The target is a Sel1 repeat-containing protein from Pseudomonadaceae: MHTPHQRREGTAALATLTADLATGDQKVQSKAYQQILDLAEQGNAEAMYQVARCLRQGLGVATNEDRGDYWLRRACATNPASLHALLVLGMQHYLMQRPESNPEQGLEMIERAAAAGLPIAVVKLSKLFESGGAMFAPSVLKAYRVLANACGERADQSVIDAYMDFVQRHAPITNLLDS

The starting design is a 64-residue minibinder: SLEGLPPEERLRVYQRAFLEYTAAKDSDEDLRGAMSGEEQREAARFYADDIAFLIEYFRRRAER

Modelled complex:
Amino acid sequence: MHTPHQRREGTAALATLTADLATGDQKVQSKAYQQILDLAEQGNAEAMYQVARCLRQGLGVATNEDRGDYWLRRACATNPASLHALLVLGMQHYLMQRPESNPEQGLEMIERAAAAGLPIAVVKLSKLFESGGAMFAPSVLKAYRVLANACGERADQSVIDAYMDFVQRHAPITNLLDS
Amino acid sequence: SLEGLPPEERLRVYQRAFLEYTAAKDSDEDLRGAMSGEEQREAARFYADDIAFLIEYFRRRAER
């Protein structure tokens, strides 16, 4: 097991490596992928999630959906789990995209990621409640509650943006609100 | 008046009020039919002031 210092240093390195994946330069992406894979093999759950994403999207490595799925499941099974992996696998279960899909389990995984404060999970969960689906009718109340509970002084900008968009779409309409 | 409240308290008051509004929206379509056009425009102006407050509240915190 790695020391706390080594975990923090690996987490900071992962943020930089993840940014390198977004550059579009294949040599930069390939180098970043290898270093992310090293972190994943050392037990870093967020790195496992990033490896899974690279294998699915072909970032710095040839696509391989089966190996990508292996790393995604590992990222969810690690303690602590990757919140991004919980959201992705949870969405796959919820949307019946797997042979073993269980929508109730999927919703629970998404709720765990949102409760842990992952901003994109908060936003997606709110949209699921707003649109409704097979498990529940559309609900403005439930969608708003998810956003409002997460939307305060220290909220991530993406949550604030979703909250403001939601309020503007559901409040009574006036031309003054366009500004 | 809500304008005299600390910004964090005004946010909580707004959020509580909007929560009740969304609960009514989920369960009661009669609200739309019960209000005159003039009443609807006045409510819309009231919420416009609240939206402007929210925009400024979140803008200021981003400057921290």
């Amino acid at each position: 097991m790695h020391t706390p210092h080594q975990r923090r240093e690996g987490t900071a390195a992962l943020a930089t490596l993840t940014a390198d994946l977004a550059t579009g330069d294949q040599k930069v992406q390939s180098k970043a992928y290898q270093q992310i894979l090293d972190l994943a093999e050392q037990g870093n759950a967020e790195a496992m999630y990033q490896v899974a994403r690279c294998l699915r999207q072909g970032l710095g490595v040839a696509t391989n959906e089966d190996r990508g799925d292996y790393w995604l499941r590992r990222a969810c099974a690690t303690n602590p789990a990757s919140l991004h992996a919980l959201l992705v696998l949870g969405m796959q279960h919820y949307l019946m995209q797997r042979p073993e899909s269980n929508p109730e389990q999927g919703l629970e995984m998404i709720e765990r990621a949102a409760a842990a404060g992952l901003p994109i999970a908060v936003v997606k969960l709110s949209k699921l409640f707003e649109s409704g689906g097979a498990m529940f009718a559309p609900s403005v109340l439930k969608a708003y509650r998810v956003l409002a509970n997460a939307c305060g002084e220290r909220a991530d900008q993406s949550v604030i943006d979703a909250y403001m968009d939601f309020v503007q779409r559901h409040a009574p309409i006036t031309n003054l609100l366009d500004s | 008046s809500l304008e005299g409240l600390p910004p964090e308290e005004r946010l909580r008051v707004y959020q509580r009020a909007f929560l009740e509004y969304t609960a009514a929206k989920d369960s009661d379509e009669d609200l739309r039919g019960a209000m005159s056009g003039e009443e609807q425009r006045e409510a819309a102006r009231f919420y416009a002031d609240d939206i402007a407050f929210l925009i400024e509240y979140f803008r200021r915190r981003a400057e921290r």

The site spans target helices carrying Val140, Leu141 and Tyr144 and Ile160 through His170, along with nearby residues such as Glu153 and Pro172. The binder meets it with two helices. All structures and binding verdicts here are computed, not measured. Each round mutates the running best, initially the starting design.

Problem: Is predicted binding stronger or weaker with alanine 48 to valine?

Solution: Neither; about equal. On the binder's second helix, Ala48 only grazes target Leu176, and valine finds no lasting contact. The starting design stays.

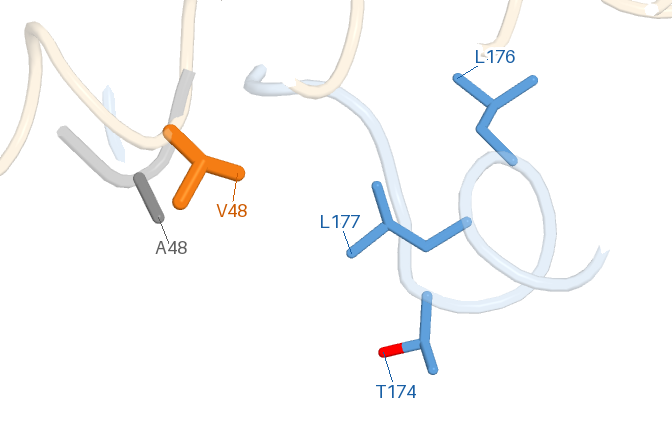
Alanine 48 to valine, with the old side chain gray, the new one orange, and target Thr174, Leu176 and Leu177 blue. Each close-up shows one of several predicted models, with close polar atoms joined by dashes; the discussion ignores those that don't recur across predictions.

Problem: How does alanine 48 to glutamate rate for predicted binding?

Solution: Neutral, most likely, and it is not kept. Like valine, glutamate makes no steady contact, which suggests that this position lies at the margin of the interface.

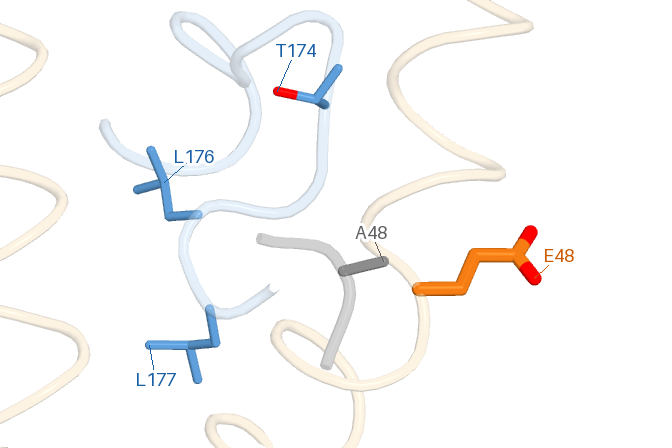
Alanine 48 to glutamate, beside target Thr174, Leu176 and Leu177.

Problem: Do glutamate 8 to aspartate and leucine 54 to tyrosine make a better binder?

Solution: No, a far worse one in prediction. On the first helix, Glu8 sits near the like charge of target Glu153; on the second, Leu54 rests against target Met164. The variant cannot be placed reliably and is dropped. Tyrosine may be too bulky, but either mutation could be responsible.

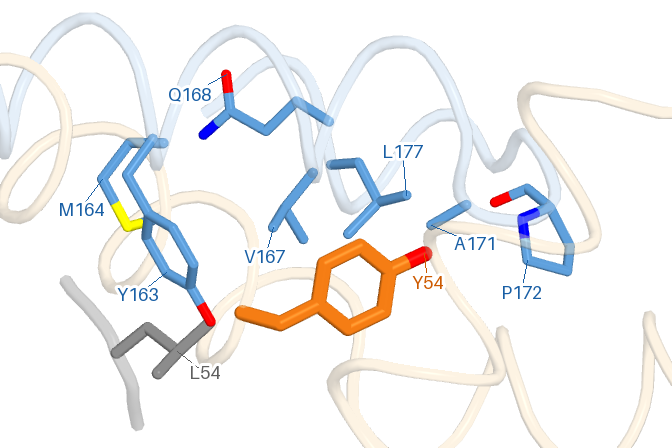
Leucine 54 to tyrosine, laid onto the earlier pose near target Tyr163, Met164 and Val167.

Problem: With leucine 19 to lysine and isoleucine 51 to valine, is modelled binding stronger or weaker?

Solution: Far weaker, so neither is kept. Leu19 on the first helix contacts target Leu141, Tyr144 and Arg145, while Ile51 on the second meets target Val167 and Gln168. No dependable pose emerges. A positive charge near Arg145 could hurt, as could a smaller side chain at 51.

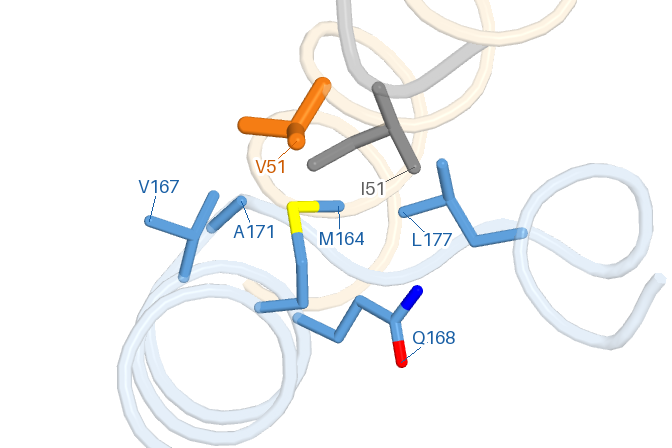
Isoleucine 51 to valine, laid onto the earlier pose near target Val167 and Gln168.

Problem: How would you rate phenylalanine 18 to leucine for predicted binding?

Solution: Very harmful, most likely. The first helix's Phe18 nestles among target Tyr144, Phe166, Val167, His170 and Ala171. The leucine variant has no trustworthy pose, plausibly because this aromatic-rich pocket needs a broad, flat ring. Phe18 stays.

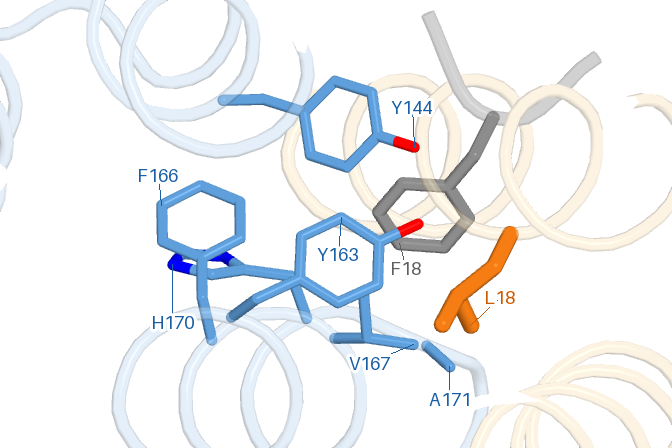
Phenylalanine 18 to leucine, laid onto the earlier pose among target Tyr144, Phe166 and His170.

Problem: Does arginine 61 to lysine improve the binder?

Solution: No, it is predicted to be worse. Late in the second helix, Arg61 lies against target Glu153 and Ile160 and hydrogen-bonds to Gln157. Lysine preserves the charge but leaves the pose uncertain, so arginine's reach or extra hydrogen-bond donors may matter. Arg61 stays.

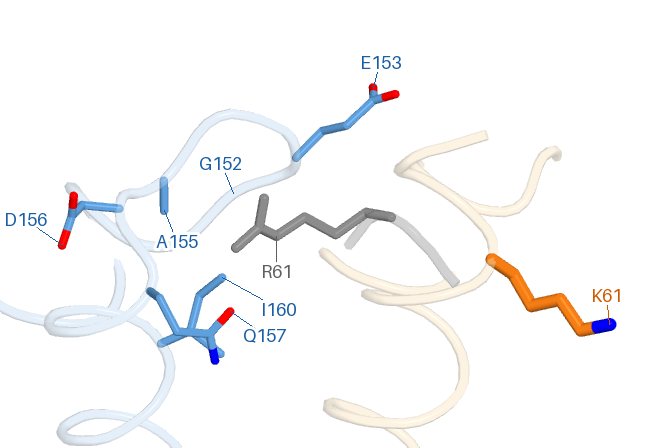
Arginine 61 to lysine, laid onto the earlier pose near target Glu153, Gln157 and Ile160.

Problem: Which word fits predicted binding after leucine 19 to valine, stronger or weaker?

Solution: Stronger, by a wide margin, and this becomes the running best. Of leucine's target partners Leu141, Tyr144 and Arg145, valine keeps only Tyr144. The binder shifts: its Leu2 reaches target Leu177 and its Tyr14 reaches Leu176 and Leu177, while its Ala23 and Tyr47 leave target Leu141 and Pro172. The shorter side chain may let the helices settle more favorably.

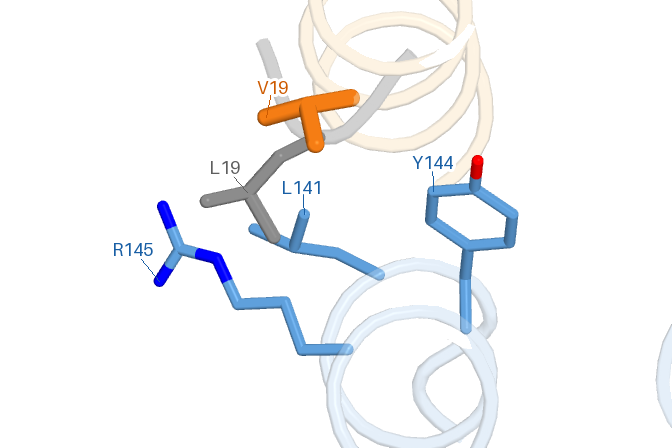
Leucine 19 to valine, beside target Leu141, Tyr144 and Arg145.

Problem: How do alanine 34 to tyrosine and aspartate 50 to threonine rate for expected binding?

Solution: Very harmful, most likely. Ala34 in the binder's loop touches target Arg169. Asp50 on the second helix contacts target Asn175 and Leu177 and hydrogen-bonds to the backbone of Leu176 and Leu177. The variant lacks a reliable pose, so contacts cannot assign blame. Both mutations are dropped.

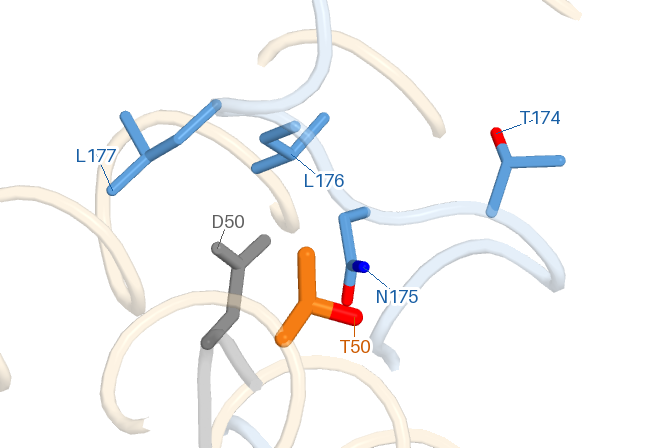
Aspartate 50 to threonine, laid onto the earlier pose near target Asn175, Leu176 and Leu177.

Problem: Is the binder better with phenylalanine 18 to glutamine and tyrosine 47 to histidine?

Solution: No, it is modelled as far worse and set aside. Phe18 fills its pocket and the second helix's Tyr47 meets target Ala171 and Asn175, whereas the variant has no clear placement. Losing the Phe18 ring again is a plausible cause, though histidine may contribute.

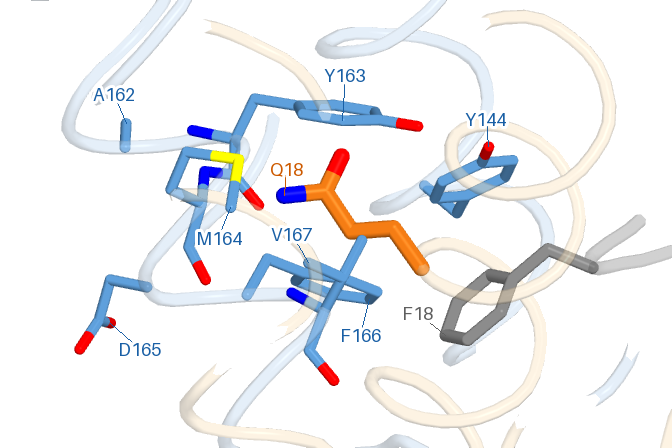
Phenylalanine 18 to glutamine, laid onto the earlier pose near target Tyr144, Phe166 and Val167.

Problem: Does aspartate 50 to phenylalanine leave computed binding stronger or weaker?

Solution: Stronger, giving a new running best. Position 50 trades its backbone hydrogen bonds for packing against target Val167, and the pose moves. Binder Ala44, Tyr47 and Leu54 gain target Leu176, Pro172 and Tyr163 respectively, while binder Leu2 and Tyr14 lose their recent contacts. Covering the nonpolar face of this target helix seems to outweigh those losses.

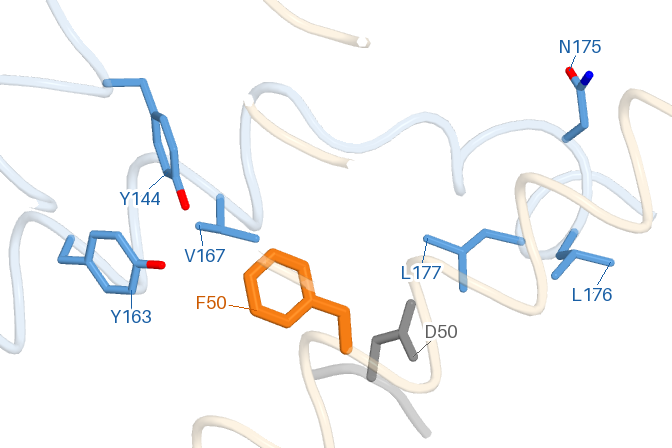
Aspartate 50 to phenylalanine, with target Tyr163, Val167 and Leu177.

Problem: What rating does isoleucine 51 to methionine earn for predicted binding?

Solution: Harmful, most likely, so Ile51 stays. Methionine keeps target Val167 but loses Gln168, and, among other rearrangements, binder Phe58 leaves target Tyr163. Branched isoleucine may brace this patch better than a flexible chain does.

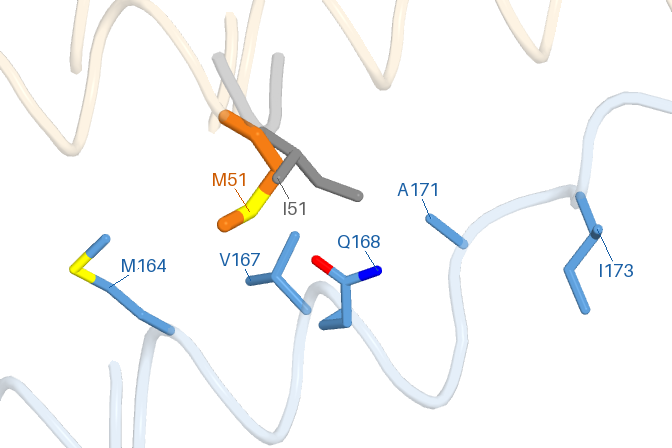
Isoleucine 51 to methionine, beside target Met164, Val167 and Gln168.

Problem: Do aspartate 26 to isoleucine and isoleucine 55 to leucine make a better binder?

Solution: No, the prediction is far worse, and neither is kept. The first helix's Asp26 hydrogen-bonds to target Ser139 and the backbone of Val140 and Leu141. Isoleucine's side chain cannot, and in a shifted pose it touches target Ile173 instead. On the second helix, position 55 goes from grazing target Met164 to packing against it. The lost polar anchor is the likelier cause, though it is not tested alone.

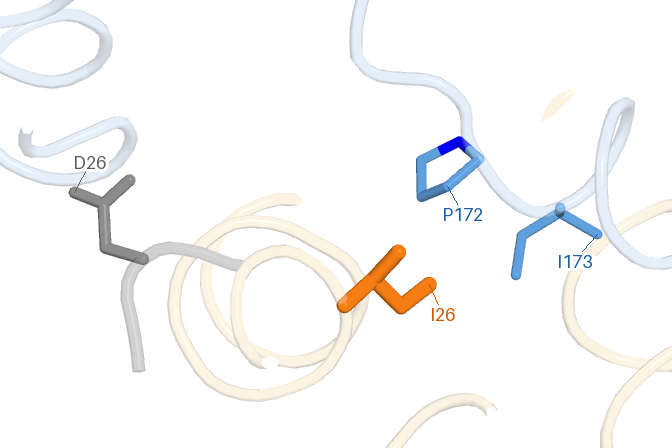
Aspartate 26 to isoleucine, with the old binder laid onto the new pose near target Pro172 and Ile173.

Problem: Stronger or weaker: what is the binding prediction for threonine 22 to phenylalanine?

Solution: Much weaker. Thr22 on the first helix sits against target Val140 and Leu141. Phenylalanine also reaches target Tyr144, Phe166 and His170, but binder Phe18 loses the latter two and binder Lys25 loses its hydrogen bond to His170. The new ring appears to compete for an occupied pocket. Thr22 stays.

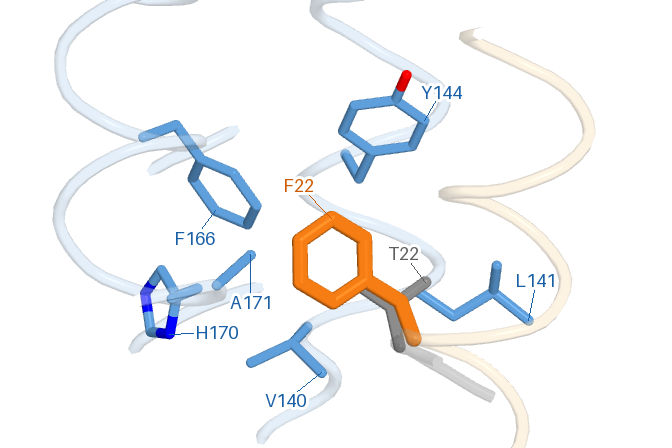
Threonine 22 to phenylalanine, among target Val140, Tyr144, Phe166 and His170.

Problem: How does tyrosine 47 to tryptophan rate for modelled binding?

Solution: Neutral, most likely. Tyrosine covers target Ala171 and Pro172, and tryptophan keeps only Pro172. Aromatic rings often stack well on proline, and either seems adequate here. The running best is unchanged.

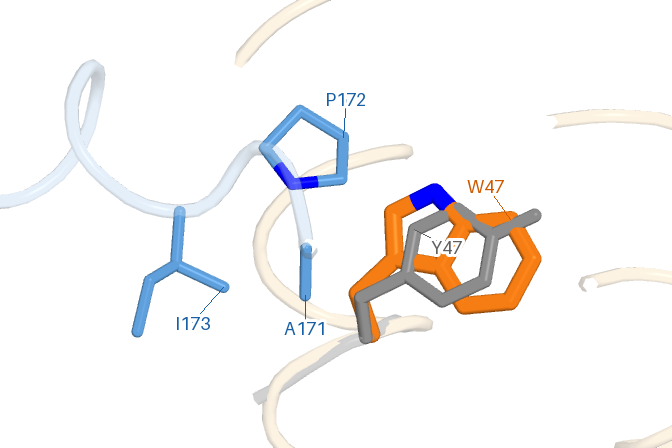
Tyrosine 47 to tryptophan, beside target Ala171, Pro172 and Ile173.

Problem: Do aspartate 26 to methionine and tyrosine 47 to valine improve the binder?

Solution: No, it is predicted to be far worse, and both are dropped. The pair removes the carboxylate that bonds around target Ser139 and the ring against target Pro172, leaving no credible pose. This fits an anchoring role for Asp26, although either loss could matter.

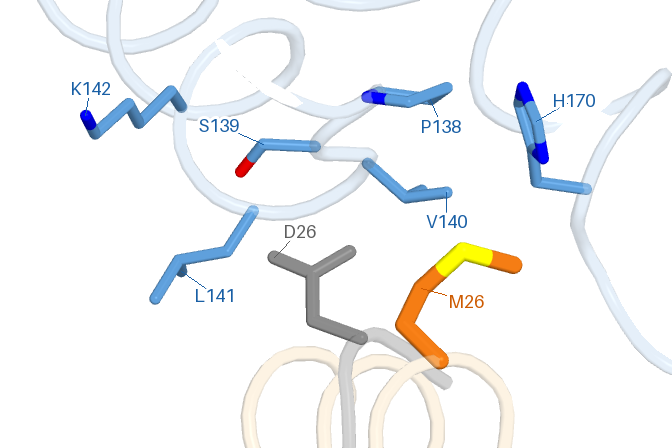
Aspartate 26 to methionine, laid onto the earlier pose near target Ser139, Val140 and Leu141.

Problem: Is expected binding stronger or weaker with threonine 22 to tyrosine and arginine 41 to phenylalanine?

Solution: Far weaker, so neither carries forward. Tyr22 keeps target Val140, loses Leu141 and engages His170, to which binder Tyr21 and Lys25 lose their hydrogen bonds. On the second helix, Arg41 only brushes target Leu176, and Phe41 has no stable partner. Crowding by a ring at 22 again looks likely.

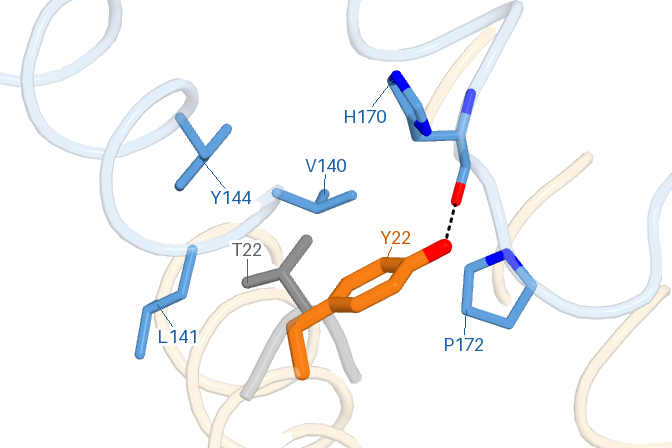
Threonine 22 to tyrosine, beside target Val140, Leu141 and His170.

Problem: How would you rate arginine 32 to tyrosine with isoleucine 55 to arginine for predicted binding?

Solution: Beneficial, most likely, and both join the running best. In the binder's loop, Arg32 hardly reaches target Thr174, whereas tyrosine lies against Pro172 and hydrogen-bonds to Asn175. Position 55 still only skims target Met164, and now Gln168, while binder Tyr21 loses its bond to the target's His170 backbone. Tyrosine's contacts could explain the gain, but neither mutation is tested alone.

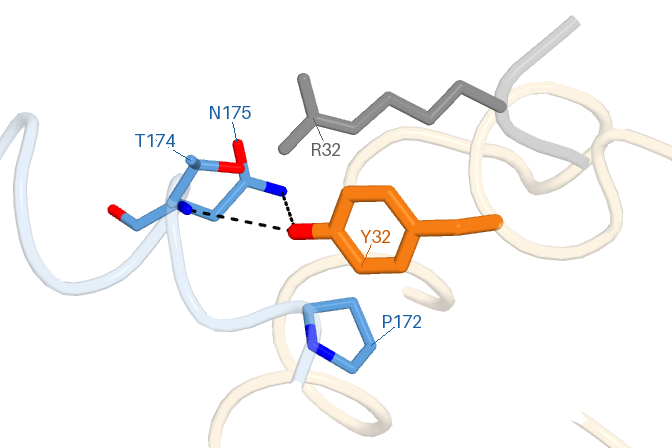
Arginine 32 to tyrosine, beside target Pro172, Thr174 and Asn175.

Problem: Does alanine 44 to aspartate make a better binder?

Solution: No, a worse one by prediction. Ala44 on the second helix fits against target Ile173 and Leu176. Aspartate makes only glancing contacts, and binder Tyr32 and Gln40 lose their hydrogen bonds to target Asn175. A charge probably suits this nonpolar spot poorly, and Ala44 stays.

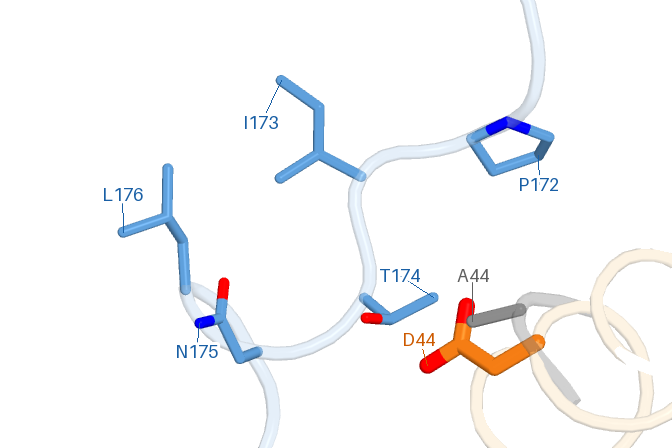
Alanine 44 to aspartate, near target Ile173, Asn175 and Leu176.

The overall best, predicted to bind far better than the start, carries Val19, Tyr32, Phe50 and Arg55: SLEGLPPEERLRVYQRAFVEYTAAKDSDEDLYGAMSGEEQREAARFYADFIAFLREYFRRRAER

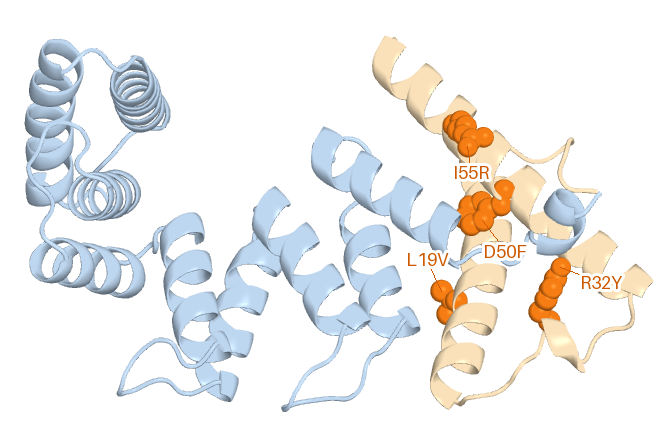
The final complex, with the target pale blue, the binder pale orange and side chains that differ from the start as orange spheres.

On the binder's first helix, the predictions favor phenylalanine at 18 in the pocket around target Tyr144, Phe166 and His170, with compact neighbors, valine at 19 and threonine at 22. They also favor keeping Asp26, whose carboxylate suits the backbone amides at the start of a target helix.

On the second helix, they favor nonpolar Phe50, Ile51, Leu54 and Phe58 along the target's Ile160 to Gln168 stretch, small Ala44 against target Ile173, and Arg61 near target Glu153. Tyrosine or tryptophan at 47 serves to cover target Pro172, which the loop's Tyr32, favored together with Arg55, also reaches.

The changes to avoid, by these predictions, are losing the ring at 18, adding one at 22, placing an acid at 44, using methionine at 51 or lysine at 61, and probably making 26 nonpolar. A side chain that gains contacts can still cost predicted binding if it displaces its neighbors from theirs.